# Designing a minibinder against a DUF3598 family protein

The target was a DUF3598 family protein from Acidobacteriota.

Target sequence: MIYFQNCYKIITNSEVKVMSDAIKAKLEEFPVFARHMGVWEGTYTRMDARTGEILDRHRSRLTCKILEDGSYWQQNEYFWDDGKTEVKVFPGEFKDGALRFDNERLKGDAFEVDQNTIVLTWVNKHEPNVRYAEIITLESDTHRSRVWQHFESGEFAKITVIDERRVS

Starting binder: MKTLEEQLVEVYEELEEAEAELEEALKGTDDPEVKAYLRVARSYKKLIEATRKLLAQPDNSESNIERVRRILETIKEFLRRYLAKVAQ

Backbone model:
């Protein structure tokens, strides 16, 4: 339940940590996104939607934070059993009631649907025929699930199921 | 003629029917495809519940209405694929 390392921790009133006005404003405006800030670890399982065949499986560590200027930053670290690793970074902007991504690789937006649910739609600009829809559900403040639907040339082709626990 | 709320209720009922059919199928088999469709159907039921709360808020901006329409389209596409699969 700790926002961005060294966030609010009260042992006594005299030890309150101050966050920037921009961060505080975004946390108040987007209370569901606020519950997602911090570090999460888990697994991704990608399956063929028709057969259920596991196409890929890896572990993950995600760092999600609101920067001092009010923008969003996310780093995803992926780990496969054969030792392969990957790091991806997702800068974003809170605009018009949504969190938006538009960079050289990825375009999409995410919005809060209720106190436990975020919906995200996005595309990878290097995969012209693929669209993604993602449902993010907080099961608790320390446990979330995410489900991606992969639409390839308009067909529902794959599912990615992600189960994550908060580390910090 | 149908309001967005009525469409959400209708789609929720279709997801409940799909869920029940998929749960029944799992009693007789451990089919990975059935498991995959069941997980999505359950996720979409939760999404409908959340979306109805979004639609019920007093701020029914055009942005929120468009978000609801996109959610409905996504879920309807899933249901069309499911219905086409079971028709085989």
């Amino acid at each position: 339940m700790i926002y961005f390392q060294n966030c609010y921790k009260i042992i006594t009133n005299s030890e309150v940590k101050v966050m920037s006005d921009a961060i505080k404003a975004k946390l108040e405006e987007f209370p569901v996104f606020a519950r997602h800030m911090g570090v999460w670890e888990g697994t991704y399982t990608r399956m063929d939607a028709r057969t259920g065949e596991i196409l890929d499986r890896h572990r993950s560590r995600l760092t999600c934070k609101i920067l001092e200027d009010g923008s969003y930053w996310q780093q995803n670290e992926y780990f496969w059993d054969d030792g392969k690793t990957e790091v991806k970074v997702f800068p974003g902007e809170f605009k018009d009631g949504a969190l938006r991504f538009d960079n050289e690789r990825l375009k999409g937006d995410a919005f809060e649907v209720d106190q436990n649910t975020i919906v995200l739609t996005w595309v990878n600009k290097h995969e012209p025929n693929v669209r993604y829809a993602e449902i993010i559900t907080l099961e608790s403040d320390t446990h979330r699930s995410r489900v991606w639907q992969h639409f390839e040339s308009g067909e529902f082709a794959k599912i990615t199921v992600i189960d994550e626990r908060r580390v910090s | 003629m149908k309001t967005l709320e009525e469409q959400l209720v209708e789609v929720y009922e279709e997801l409940e029917e799909a869920e029940a059919e998929l749960e029944e199928a799992l009693k007789g088999t451990d089919d990975p495809e059935v498991k995959a469709y069941l997980r999505v159907a359950r996720s979409y039921k939760k999404l409908i519940e959340a979306t109805r709360k979004l639609l019920a808020q007093p701020d029914n901006s055009e942005s929120n209405i468009e978000r609801v329409r996109r959610i409905l389209e996504t879920i309807k596409e899933f249901l069309r694929r499911y219905l086409a699969k079971v028709a085989q």

All structures and binding changes were computed by a model that evaluated predicted interfaces; none was measured.

## Helix 2 and the target's strands

The first mutant, P32A/L47M/I75F, was predicted to reduce affinity relative to the starting binder, the initial template. Binder P32 had rested on target G52, and L47 on target V119 and I135, while I75 had no steady contact. The mutant could not be placed reliably, and no single substitution could be blamed.

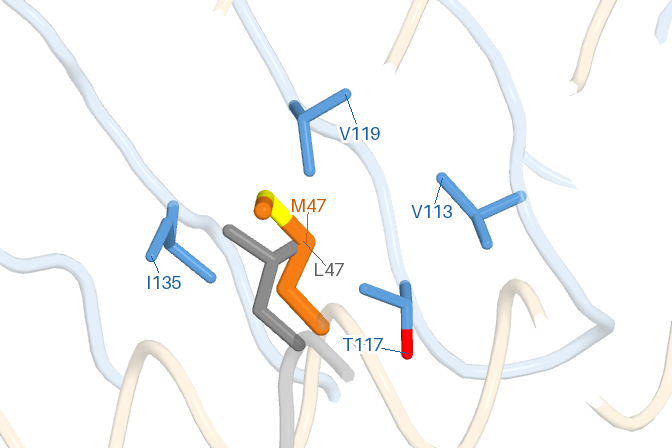
L47M beside target V113, T117, V119 and I135, with the old side chain gray, the new orange and target residues blue. Dashes in these pictures mark polar contacts in a single prediction; the discussion ignores those that don't recur across predictions.

For E33R/K53L/R70K, the predicted binding outlook was negative. Binder residue 33 moved from target R50 to G52, while positions 53 and 70 lost salt bridges to target D114 and D109. Those losses probably outweighed small gains elsewhere.

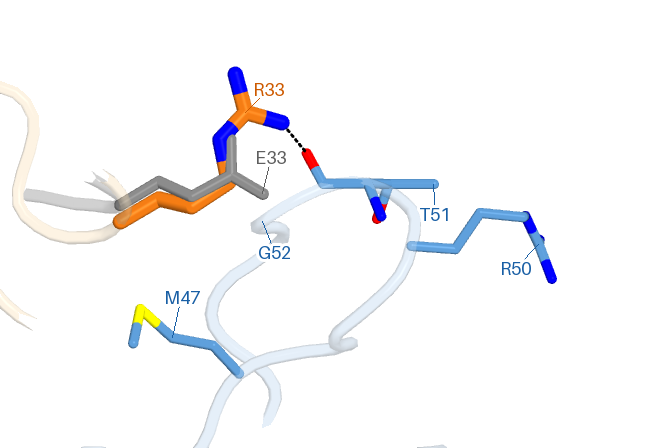
E33R near target R50 and G52, with the old binder overlaid on the new pose.

Upon L47H, the modelled complex formed less readily. No dependable pose emerged, but polar histidine presumably suited the hydrophobic target V119 and I135 less well than leucine had.

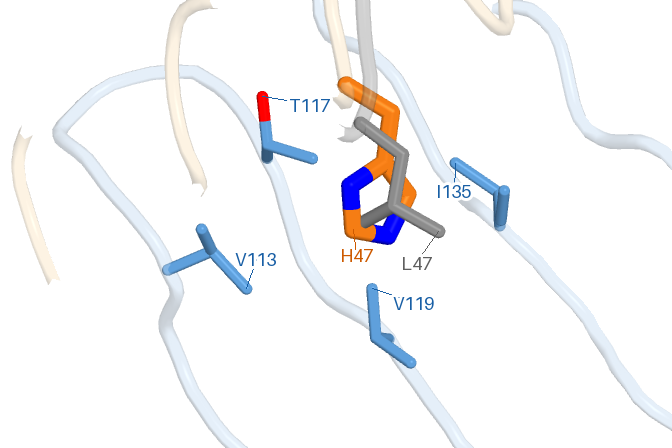
L47H beside target V119 and I135.

The A50S/T51S/K53E mutant was expected to lose affinity. Binder A50 had nestled against target V113, D114 and T117; serine kept only D114, adding a hydrogen bond. Binder position 51 stopped grazing V113. E53 gave up the salt bridge to D114, and this charge reversal may have cost more than the hydrogen bond repaid.

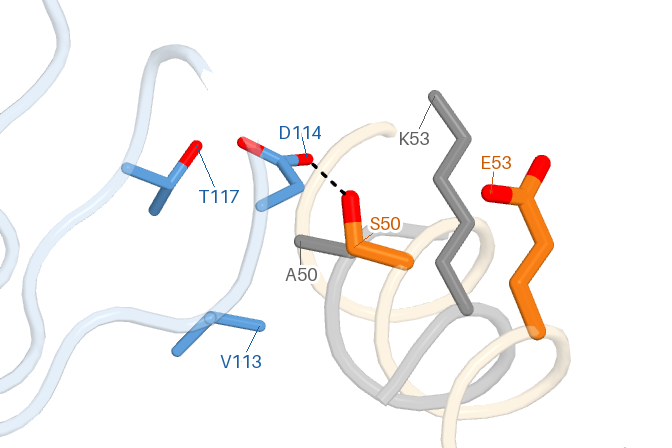
A50S/K53E beside target V113, D114 and T117.

Per the model, binding after Y44H/L47Y/R67A moved sharply downward. Binder Y44 had touched target I135 and hydrogen-bonded to Q149, while binder R67 had reached target F111 and the D96 backbone. Altering both along with L47 left no trustworthy pose to interpret.

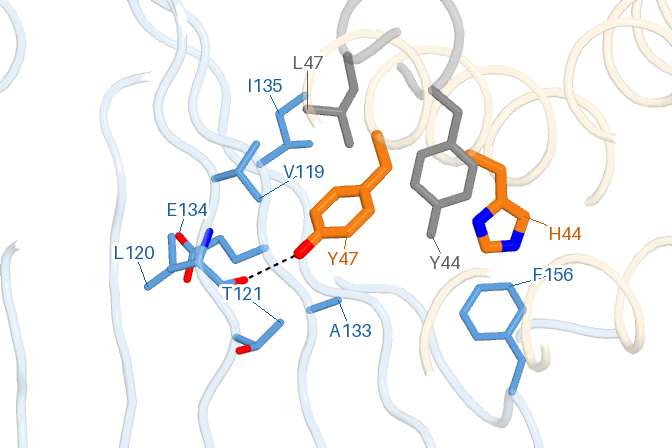
Y44H/L47Y among target V119, T121, I135 and F156.

E33D/L47K/R67V was predicted to reduce affinity greatly, and its placement was uncertain. Lysine's charge beside target V119 and I135 was a plausible cause, although the other substitutions replaced residues touching target R50 and F111.

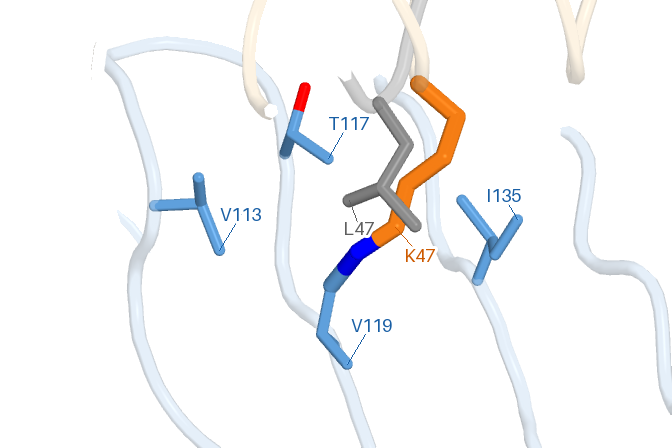
L47K beside target V119 and I135.

## Around target T137, E139 and S145

For K46R, the computed outlook was strongly positive, and this mutant became the template. Arginine kept lysine's salt bridge to target E139 and also lay against T137. The pose shifted, bringing binder P32, A36 and R39 onto target I54, V161 and S145, respectively. Arginine's longer reach and flat guanidinium group may have allowed a better seating of the whole helix.

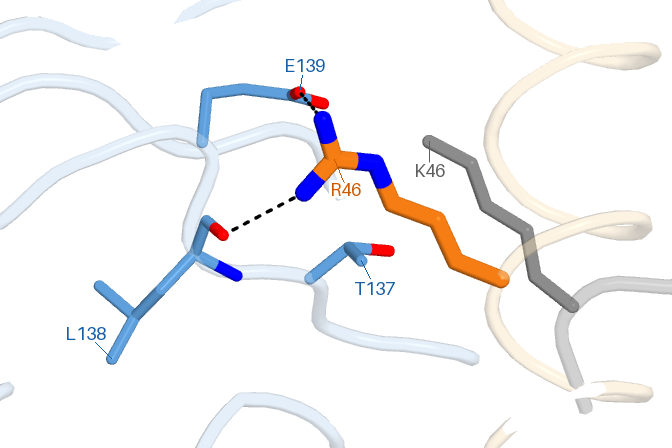
K46R beside target T137, L138 and E139.

Upon R39L/R46L/R67V, the modelled complex formed far less readily. In the template, these arginines made salt bridges to target D163, E139 and D109, respectively, and R39 and R67 also hydrogen-bonded to target S145 and T121. Hydrocarbon side chains could supply neither interaction, which perhaps explained why no reliable pose was found.

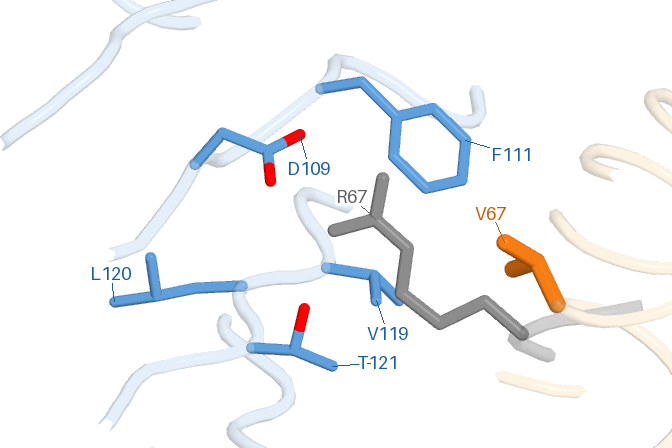
R67V near target D109, F111 and T121, with the mutant overlaid on the template's pose.

The A36Q/R39Y/A50V mutant was expected to lose much of its affinity. Binder A36 had fitted against target M47 and V161, and A50 against target V113, D114 and T117. Larger residues may have crowded these sites, and tyrosine lacked the charge to pair with target D163, but the structure was too uncertain to confirm either idea.

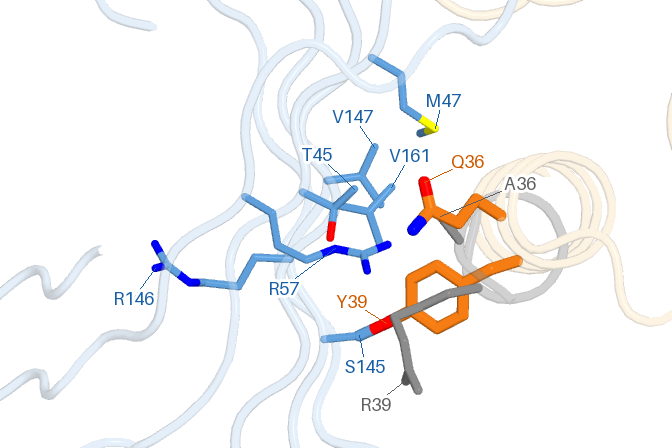
A36Q/R39Y among target M47, S145 and V161.

Computed binding fell steeply after Y37V/S43R/A50Y. Binder Y37 had covered target M47 and G52, and S43 had brushed target I135, T137, S145 and V147. The mutant had no convincing placement; bulky residues at binder positions 43 and 50 possibly held the helix off the strands.

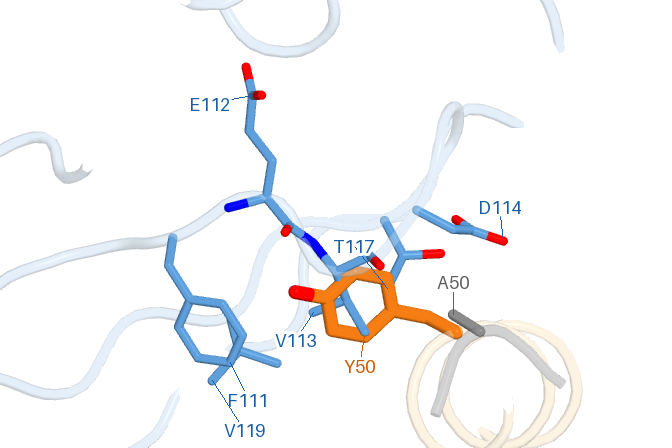
A50Y near target V113, D114 and T117, with the mutant overlaid on the template's pose.

S43G was predicted to weaken affinity greatly. Glycine only grazed target V119 and I135, and the pose shifted: binder P32 left target I54, and binder A36 left target M47 and V161. Serine's own contacts had been faint, so it may have acted as a spacer, or flexible glycine may have destabilized the helix.

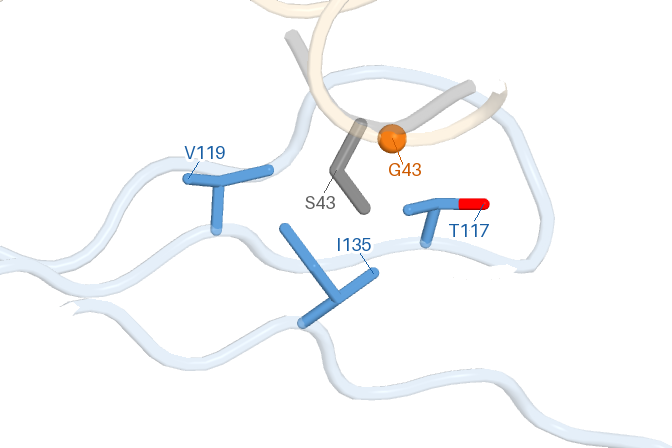
S43G near target T117, V119 and I135, with the old binder overlaid on the new pose.

## The target's A49–I54 loop and hydrophobic sheet face

The predicted outlook for Y37F/V40I/T74V was positive, and these substitutions joined K46R in the template. Binder F37 kept target G52 but lost M47, while binder I40 kept target I159 and V161 but lost V147. Binder T74 had hydrogen-bonded to target Q149 and touched F151 and F156; valine instead met target I135 and bonded to Q149 through the backbone. Binder R70 also gained a salt bridge to target D109. A better hydrophobic match was plausible, though no substitution was tested alone.

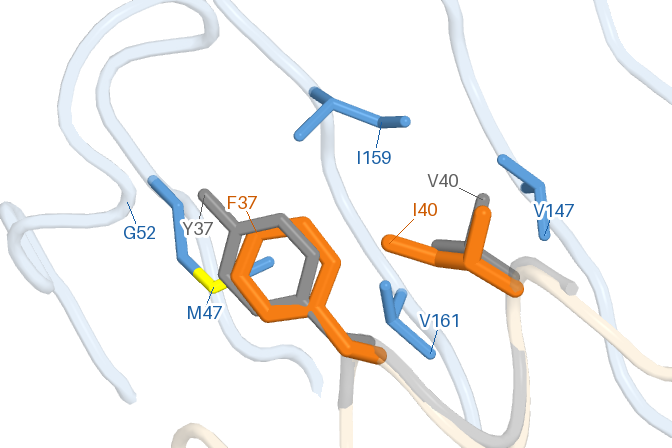
Y37F/V40I among target M47, G52, V147, I159 and V161.

Upon E33L/S43G/R81F, the modelled complex formed less readily. Binder L33 settled against target A49 and G52, but F81 forfeited arginine's salt bridge to target E155 and hydrogen bond to the F156 backbone. As with S43G alone, the pose shifted and binder P32 and A36 lost their former partners, so the glycine may have contributed.

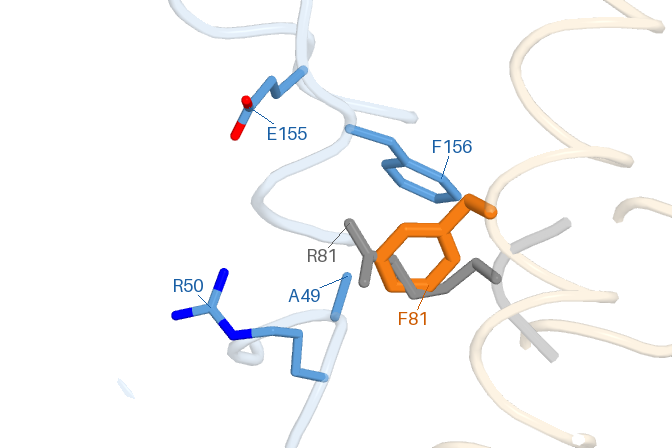
R81F beside target A49, R50, E155 and F156.

The E21R/T51S/R81F mutant was expected to lose a great deal of affinity. Binder position 21, on helix 1, had no steady target contact before or after, and position 51 lost its light touch on target V113. Binder F81 retained target A49 and F156 but lost R50 and arginine's polar bonds. The contacts did not clearly explain why this drop was larger than the preceding one.

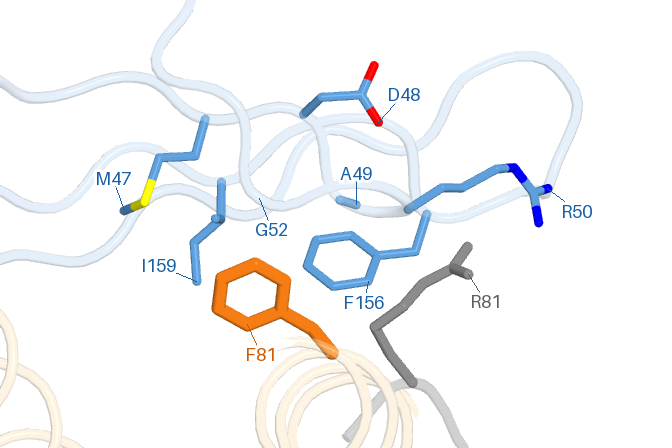
R81F among target A49, R50, G52 and F156.

Per the model, binding after L47F moved far below that of the template. Phenylalanine touched target V119 as well as I135, yet binder A36 lost target V161, and binder K53 and R67 lost hydrogen bonds to target Q115 and the G97 backbone. Despite some new contacts, the larger ring seemed to disturb the surrounding fit, suggesting that hydrophobicity alone was insufficient here.

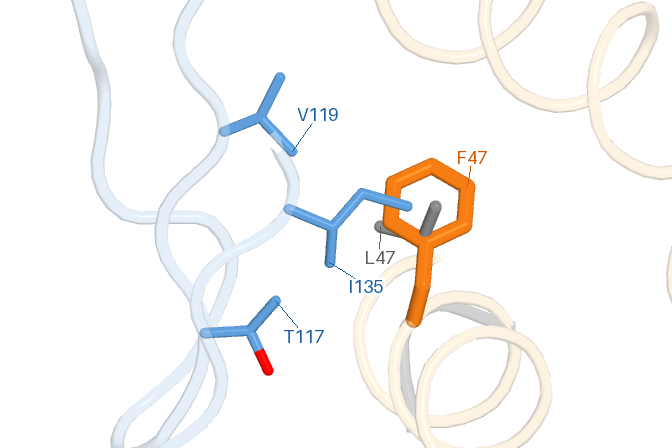
L47F beside target T117, V119 and I135.

## The whole interface

The best design carried Y37F/V40I/K46R/T74V. It was predicted to bind far better than the starting binder, with a confidently modelled interface.

Final binder: MKTLEEQLVEVYEELEEAEAELEEALKGTDDPEVKAFLRIARSYKRLIEATRKLLAQPDNSESNIERVRRILEVIKEFLRRYLAKVAQ

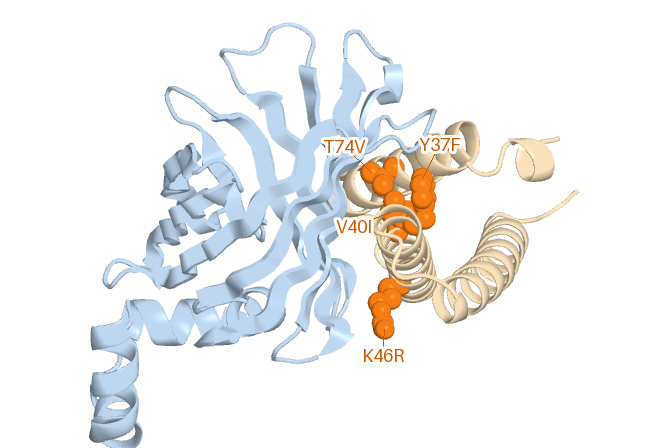
The final complex, with the target pale blue, the binder pale orange and Y37F/V40I/K46R/T74V as orange spheres.

The predictions favored a binder whose helices 2 and 3 laid a largely hydrophobic face across the target's strands. Binder Y44, L47 and V74 met target I135, binder I40 met target I159 and V161, and binder I71 met target F111 and V113. F37, I40 and V74 were supported only as a group. At position 47, leucine was preferred: histidine and phenylalanine each lowered predicted binding alone, as did every combination that replaced it.

Around this center, the predictions favored positive side chains facing the target's acids: binder R39, R46, K53, R70 and R81 paired with target D163, E139, D114, D109 and E155, respectively. Arginine at 46 was the only gain traced to a single substitution. Binder R67, lying on target F111, was also best retained.

Finally, they favored small residues where helix 2 faced the sheet, namely alanine at 36 and 50 and serine at 43. They disfavored glycine at 43 and, on evidence from combined substitutions only, added bulk at these small positions or the removal of salt bridges.